# Substitutions in a nanobody against Vibrio ribulose phosphate epimerase

The target is ribulose phosphate epimerase from Vibrio: MNSRNWLQGNGVRRLSVGVTAADWRNITDSLAALDPKSEWLHLDVMDGQFCPKLTCGAWLIDALPKGFIIDAHVMTYSALAQAMQLAKNGAHIVTLQYEALENAVDALLALEPYRVSYQGNDFPLMRGISLCPETDLDVINALLPHIEMVQLLSLDPRSGEKMEQEAFAARLKELIQRVKDSDHSPMISVDGSMSLSLAEASVALGANIIVSGSALFKDEQLSTNLETWKKHLYR

The starting binder is a nanobody, numbered sequentially like the target: QVQLVETGGGLVQPGGSLRLSCTASGFTFSDSVMTWYRQAPGKQRELVAVIDPDGDKTNYTDSVRGRFTISRDNTKNMVYLQMNSLKPEDTAVYYCNVYSNNSWGQGTQVTVSS

Co-folded model of the target and the binder:
């Protein structure tokens, strides 16, 4: 087990719940069904420049319920500066969008000395890279020594275009095989308009982290939707 | 416009020391990640050191770790590279930059030769 990858469990699968879909007028109540022992909180940080949405920054972490792993996805042209602020504010994982970076390896090296607190203990910041649908998987070869998580998107956040489900599954299978053939073992995260069926297929292929937002909050029924997703994904 | 002026290079014997300075302007310096790169003849420019906006976190390429120290003065918009125990392999033009900027200054030549 890689000591930097302190969240990596033996075959552990997790939902990372996209808080952008929560009711921000009442965020504590909106997230009340989540269990910090079971789910992570997922923050999408968008600047309106790299992609058309403008969302949140590191300040949001202070408004979230305590005890959760904070899984931040940074889709901004100022990605490194935002990731540093997120880490200082308590994010446990910061995942940089590859296509927003001028030099991904240099950014990952700048994040290497960052540390985070979890349950009273001090750990290395977990560093991730997220890849848009059309980005060549060969880019991971130089990145693998420097990451604890790789995320594959089924939807391009710049255009909103989705991959066909079978094409995404094939791409995910290829990524997982490349990781297996390497000397490294990052966690595999999937995101991008995740349906339950795509999430099930992804877990069956070996994905560890399933990001989901609007599907879980649909019809103001987080508790029911969460129960359904956990039944299919956790066991 | 980002402006970067590197000074402090020179000729030094192996085992010697130099201190490089970089004056930076045209951006919010205190909010920026600052870097030193170097480029030896016939080689690609490579990262040497990086420092976060507060000066709290630093990192180095393995070949200089323990010998070089990056620092910054946010009141003067300056970044520094203290270079100790210099080796011939450190011979290069040294550049400072703000992370993600594609424009480069003139750099400052460091030559380590007996």
């Amino acid at each position: 087990m890689n000591s930097r990858n302190w969240l990596q469990g033996n075959g552990v699968r997790r939902l990372s719940v996209g808080v952008t879909a929560a009711d921000w007028r009442n965020i504590t109540d909106s997230l009340a069904a989540l269990d910090p022992k079971s789910e992570w909180l997922h923050l999408d940080v968008m600047d309106g420049q790299f992609c058309p949405k403008l969302t949140c920054g590191a300040w949001l972490i202070d408004a979230l319920p305590k005890g959760f792993i904070i899984d931040a996805h940074v889709m901004t042209y100022s990605a490194l500066a935002q990731a540093m602020q997120l880490a200082k504010n308590g994010a446990h994982i910061v995942t940089l969008q590859y296509e927003a970076l001028e030099n991904a390896v240099d950014a990952l090296l700048a994040l290497e000395p960052y540390r985070v607190s979890y349950q009273g203990n001090d750990f290395p910041l977990m560093r991730g890279i997220s890849l848009c649908p059309e980005t060549d998987l060969d880019v991971i070869n130089a990145l693998l020594p420097h990451i604890e998580m790789v995320q594959l998107l089924s939807l391009d956040p710049r255009s909103g275009e989705k991959m066909e489900q079978e094409a995404f599954a094939a791409r995910l299978k290829e990524l997982i095989q490349r990781v297996k053939d390497s000397d490294h073992s990052p966690m595999i995260s999937v995101d991008g308009s995740m349906s339950l069926s795509l999430a099930e297929a992804s877990v069956a292929l070996g994905a560890n982290i399933i990001v989901s937002g609007s599907a879980l909050f649909k019809d103001e029924q987080l508790s029911t939707n969460l129960e359904t997703w956990k039944k299919h994904l956790y066991r | 416009q980002v402006q970067l002026v590197e000074t402090g290079g020179g000729l030094v014997q192996p085992g010697g020391s130099l201190r490089l300075s970089c004056t930076a302007s045209g951006f919010t310096f205190s909010d920026s990640v600052m870097t030193w790169y170097r480029q030896a003849p016939g080689k690609q420019r490579e990262l040497v050191a990086v420092i976060d906006p507060d000066g709290d976190k630093t990192n180095y390429t393995d070949s200089v770790r323990g010998r070089f120290t990056i620092s910054r003065d946010n009141t003067k918009n300056m970044v520094y590279l203290q270079m100790n125990s210099l080796k011939p392999e450190d011979t290069a033009v040294y550049y400072c930059n703000v992370y993600s900027n594609n424009s480069w200054g003139q750099g400052t030549q460091v030559t380590v030769s007996s």

All structures and outcomes below are computed rather than measured, and real binding may differ.

## K57->I + Y99->L

With the starting design as the template, predicted affinity for the target decreases sharply following K57->I + Y99->L. In the template, binder K57 in CDR2 rests against target P113 and Y114. Binder Y99 in CDR3 lies on target L80 and A107 and hydrogen bonds to the backbone of N103. The candidate cannot be placed reliably on the target, so its contacts are unknown, and neither substitution can be blamed alone.

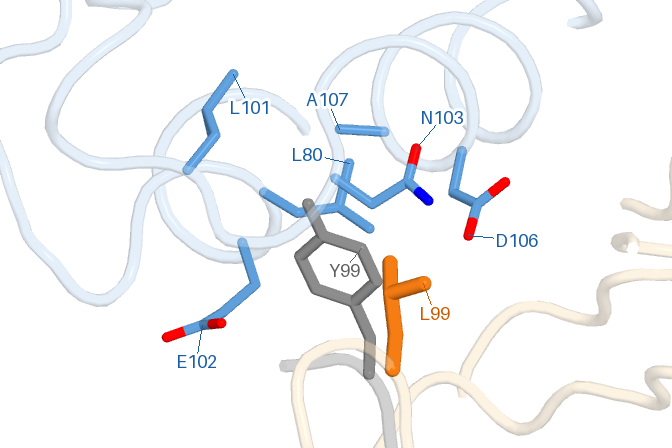
Y99->L is shown near target L80, N103 and A107, with the old side chain in gray, the new one in orange and target residues in blue. The close-ups each come from a single predicted structure, whose polar contacts are dashed; the text goes by what most predictions agree on, which may be fewer bonds.

## K57->V

Swapped into the template, K57->V is predicted to impair binding severely. Valine still meets target P113 and Y114, so the contacts do not explain the loss. The length or positive charge of lysine may supply something that a short, branched side chain cannot.

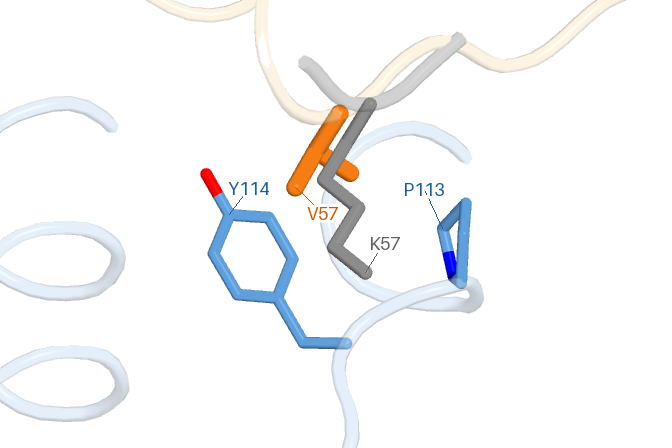
K57->V is shown beside target P113 and Y114.

## P53->I + Y99->T

Introducing P53->I + Y99->T is expected to lower binding greatly. Binder P53 in CDR2 only grazes target M84, whereas binder Y99 covers target L80 and A107. No dependable binding mode emerges for the candidate. Removing the aromatic ring is a plausible cause, although replacing a rigid proline could also disturb CDR2.

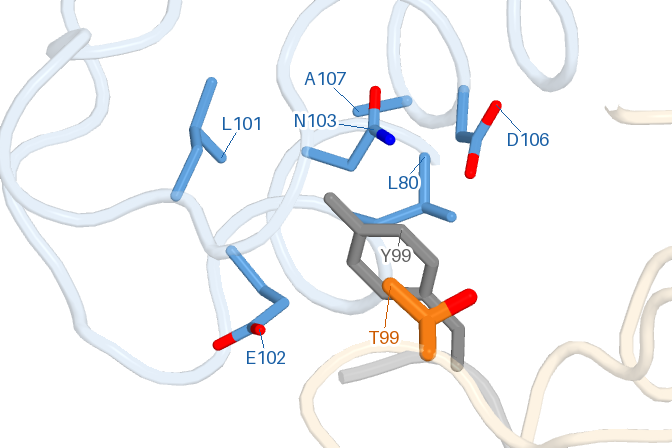
Y99->T is shown with target L80, N103, D106 and A107.

## T58->P + Y99->R

The T58->P + Y99->R candidate is likely to bind far less avidly than the template. Binder position 58 hardly reaches target P113 as either residue. Arginine at 99 loses the packing and hydrogen bond of tyrosine, and it forms no salt bridge with nearby target E102 or D106. Binder D52 also loses its salt bridge to target K88 and its hydrogen bond to Y114, suggesting that one or both substitutions unsettle the wider interface.

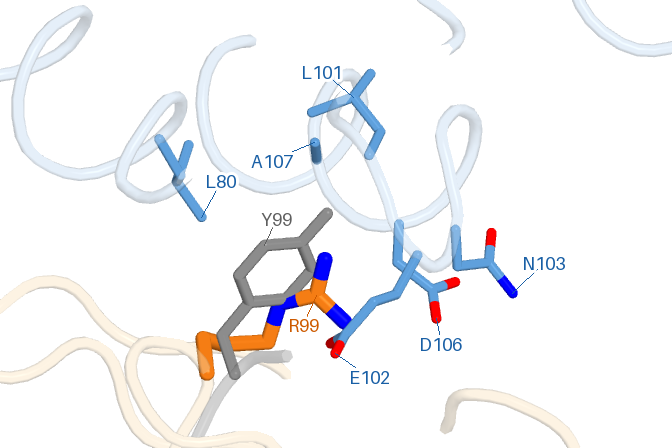
Y99->R is shown among target L80, E102, N103, D106 and A107.

## S100->N + N102->R

In the S100->N + N102->R candidate, predicted recognition of the target is better. Binder S100 merely brushes target E102, but asparagine packs against that residue and hydrogen bonds to the target backbone at Y77, A100 and E102. Its amide can both donate and accept hydrogen bonds, which suits exposed backbone.

At binder position 102, arginine replaces a hydrogen bond to target E102 with a salt bridge and packing. Binder V33 also gains contact with target A81. Either substitution could account for the gain, and both pass into the new template.

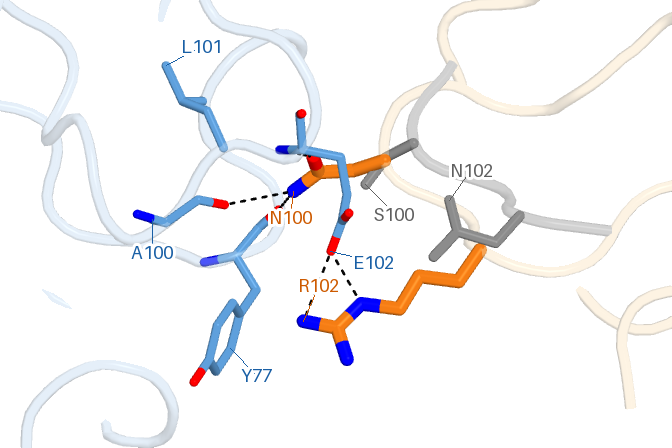
S100->N + N102->R is shown against target Y77, A100, L101 and E102.

## D31->G

Relative to the updated template, computed affinity increases following D31->G. This CDR1 position makes only marginal contact with target A81 before and after, so the contacts offer no explanation. Glycine may permit a more favorable loop conformation, or removing a negative charge may help. The substitution is carried forward.

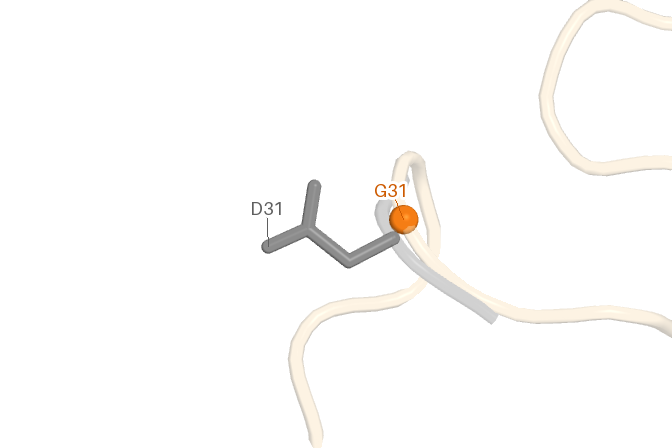
D31->G is shown with no target residue close enough to be drawn.

## Y99->N

Placed in the template, Y99->N strongly impairs modelled binding. Asparagine keeps contact with target L80 but loses A107 and the hydrogen bond to the N103 backbone. Elsewhere, binder V33 no longer packs against target A81, nor binder N59 against target P113. This single substitution shows that position 99 matters in its own right, probably because a small polar group cannot cover the nonpolar surface beneath the ring.

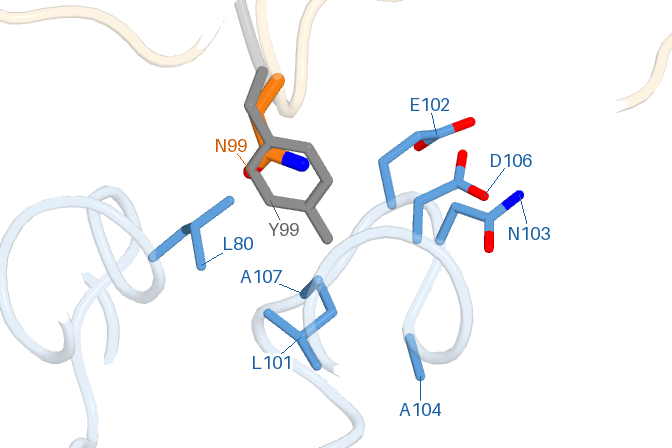
Y99->N is shown near target L80, N103 and A107.

## D52->E + D54->I

Introducing D52->E + D54->I is predicted to lower binding substantially. In the template, both CDR2 aspartates form salt bridges with target K88, and D52 also lies against target M84 and Y114 and hydrogen bonds to the latter. Glutamate moves one charge outward, while isoleucine removes the other. Disrupted pairing with K88 is a reasonable inference, but the modelled complex is too uncertain to confirm it.

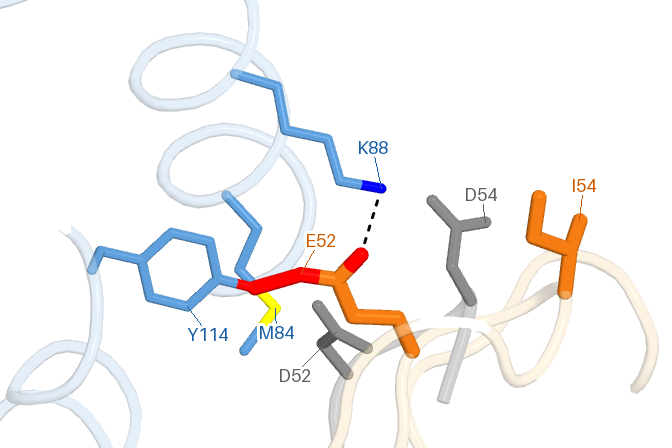
D52->E + D54->I is shown with target M84, K88 and Y114.

## V33->G

The V33->G candidate is expected to bind much less avidly than the template. Binder V33 in CDR1 sits on a hydrophobic helical patch formed by target L80, A81 and M84, whereas glycine makes no consistent contact. Binder P53 now settles against target M84, but this apparently cannot replace the nonpolar surface that valine buries.

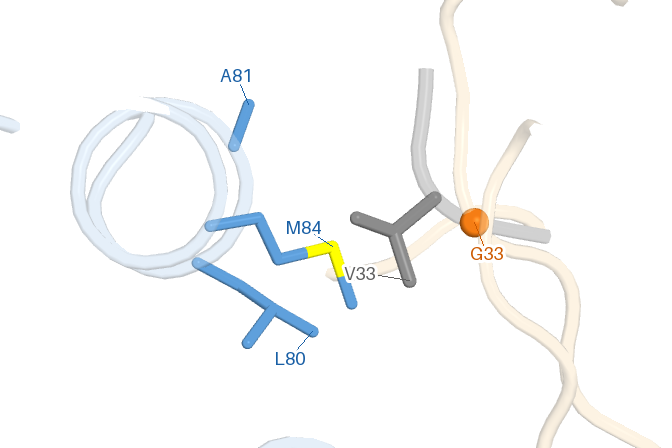
V33->G is shown facing target L80, A81 and M84.

## D52->L + Y99->E

In the D52->L + Y99->E candidate, computed recognition of the target is far poorer. Leucine cannot reproduce the polar bonds of binder D52 to target K88 and Y114, and glutamate puts a charge where a ring met target L80 and A107. Both are plausible mismatches, though the candidate has no trustworthy placement and their effects cannot be separated.

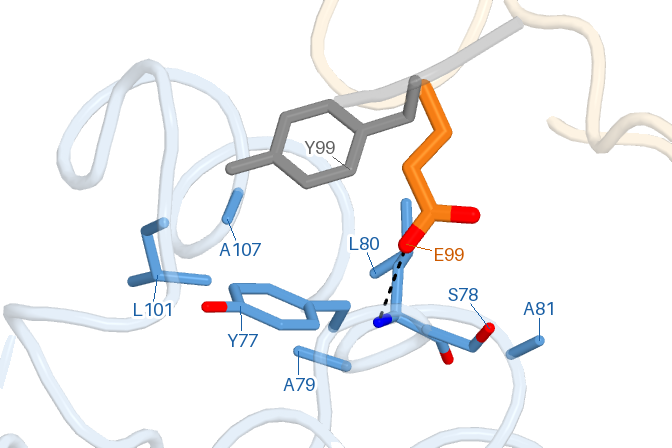
Y99->E is shown with target Y77, L80, L101 and A107.

## P53->M

Predicted affinity is roughly maintained following P53->M. Where binder P53 only skims target M84, methionine reaches across A81, M84 and Q85. The added packing may be offset by the loss of proline's rigidity or the cost of ordering a flexible side chain. The template keeps proline.

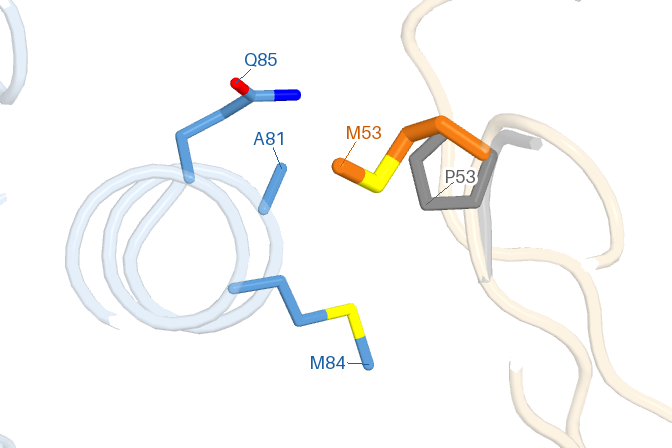
P53->M is shown beside target A81, M84 and Q85.

## Y99->W

Swapped into the template, Y99->W is predicted to impair binding. Tryptophan preserves packing with target L80 and A107 but lacks the hydrogen bond to the N103 backbone. The penalty is smaller than with asparagine, consistent with a preference for an aromatic ring, although the bulkier indole may fit less well. The substitution is not kept.

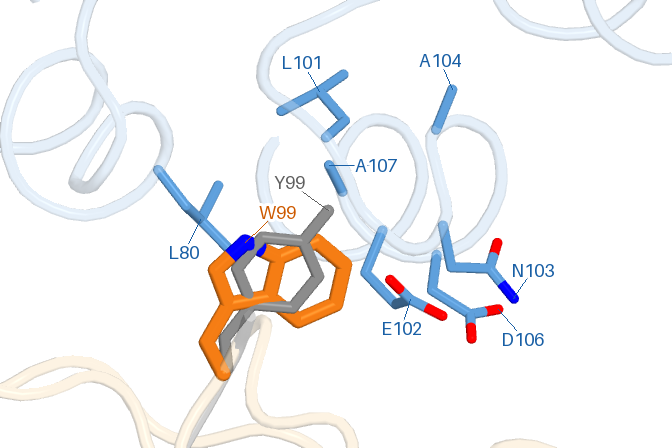
Y99->W is shown among target L80, N103, D106 and A107.

## Y99->F

Introducing Y99->F is expected to raise binding. Phenylalanine retains contact with target L80 and A107 and adds D106, while binder N100 gains packing against target L101. The hydrogen bond to target N103 disappears here too, so its loss alone is unlikely to explain the tryptophan result. Ring size and fit appear to matter more than the hydroxyl. F99 joins the template.

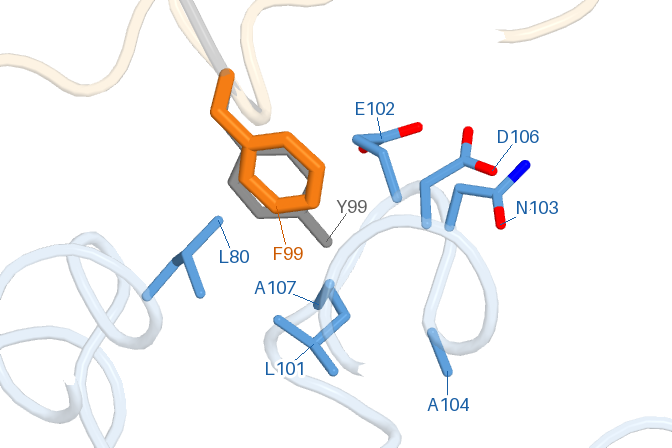
Y99->F is shown with target L80, L101, N103, D106 and A107.

## K57->M + N100->Y

The K57->M + N100->Y candidate is predicted to bind far less avidly than the template. Binder K57 now rests on target Y114 alone, and methionine contacts both P113 and Y114. Tyrosine at 100 finds no stable contact, giving up the bonds to the target backbone at Y77, A100 and E102 and the packing with L101 and E102. That is the visible loss, but K57->V was costly with its contacts intact, so methionine may contribute too.

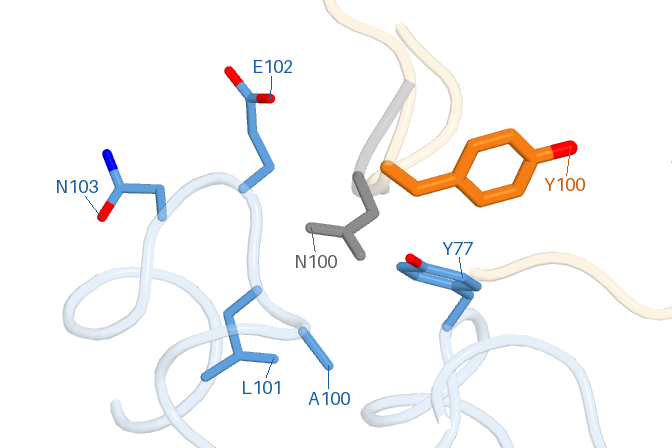
N100->Y is shown near target Y77, A100, L101 and E102.

## D52->S + N100->K

In the D52->S + N100->K candidate, modelled recognition is much poorer. Serine at 52 loses the contacts with target M84 and K88 and scarcely reaches Y114. Of the interactions made by binder N100, lysine keeps only the hydrogen bond to the target Y77 backbone. Binder V33 also loses its packing with target A81. Both substituted sites lose polar bonds, and their shares of the effect are unknown.

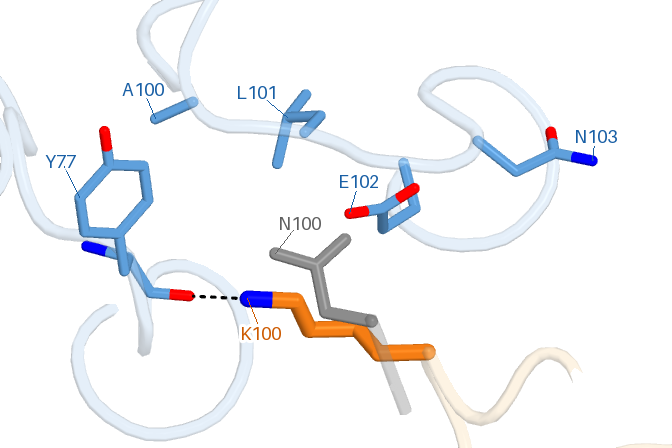
N100->K is shown against target Y77, A100, L101 and E102.

## D54->S + K57->L

Compared with the template, predicted affinity decreases steeply following D54->S + K57->L. Serine at 54 trades the salt bridge to target K88 for a glancing contact, while leucine at 57 meets target Y114 as lysine does. The missing charge pair is a likely factor, but the sensitivity of position 57 prevents assigning the loss to it alone. The template is unchanged.

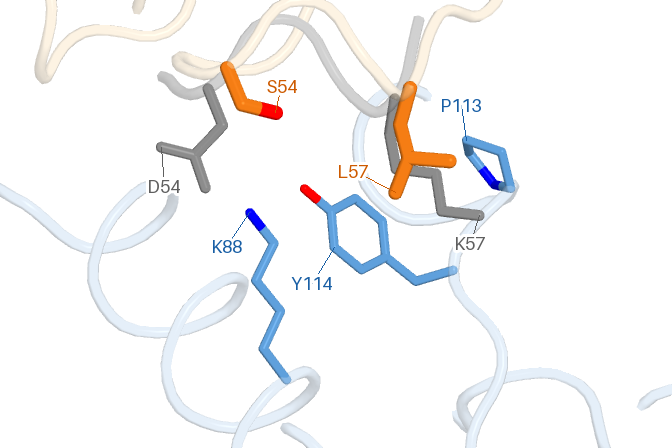
D54->S + K57->L is shown with target K88, P113 and Y114.

## D31->G + Y99->F + S100->N + N102->R

The best design overall carries these substitutions and has the sequence: QVQLVETGGGLVQPGGSLRLSCTASGFTFSGSVMTWYRQAPGKQRELVAVIDPDGDKTNYTDSVRGRFTISRDNTKNMVYLQMNSLKPEDTAVYYCNVFNNRSWGQGTQVTVSS

It is predicted to bind far better than the starting design, and its interface is modelled with confidence.

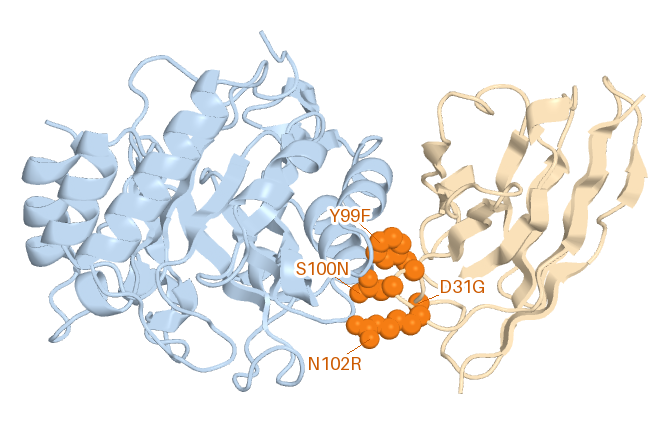
The whole final complex is shown with the target in pale blue, the binder in pale orange and the side chains that differ from the start as orange spheres.

The predictions favor nonpolar packing around target L80, with valine at binder position 33 and phenylalanine at 99. In CDR3, they also favor the pair of asparagine at 100, bonded to target backbone, and arginine at 102, facing target E102. In CDR2, they favor keeping aspartates at 52 and 54 opposite target K88, although these were only changed alongside other residues, and lysine at 57 beside target Y114. Glycine is preferred to aspartate at 31, and methionine at 53 brings no clear gain.

The remaining contacts were never varied. Binder framework residues Y37 and L47 meet target D106, binder V50 meets target A110, and binder N59 engages target L109, E112 and P113.

The predictions argue against removing the side chain at 33, placing valine at 57, or putting asparagine or tryptophan at 99. They also disfavor every tested combination that replaces the ring at 99, the lysine at 57, the asparagine at 100 or either aspartate facing target K88.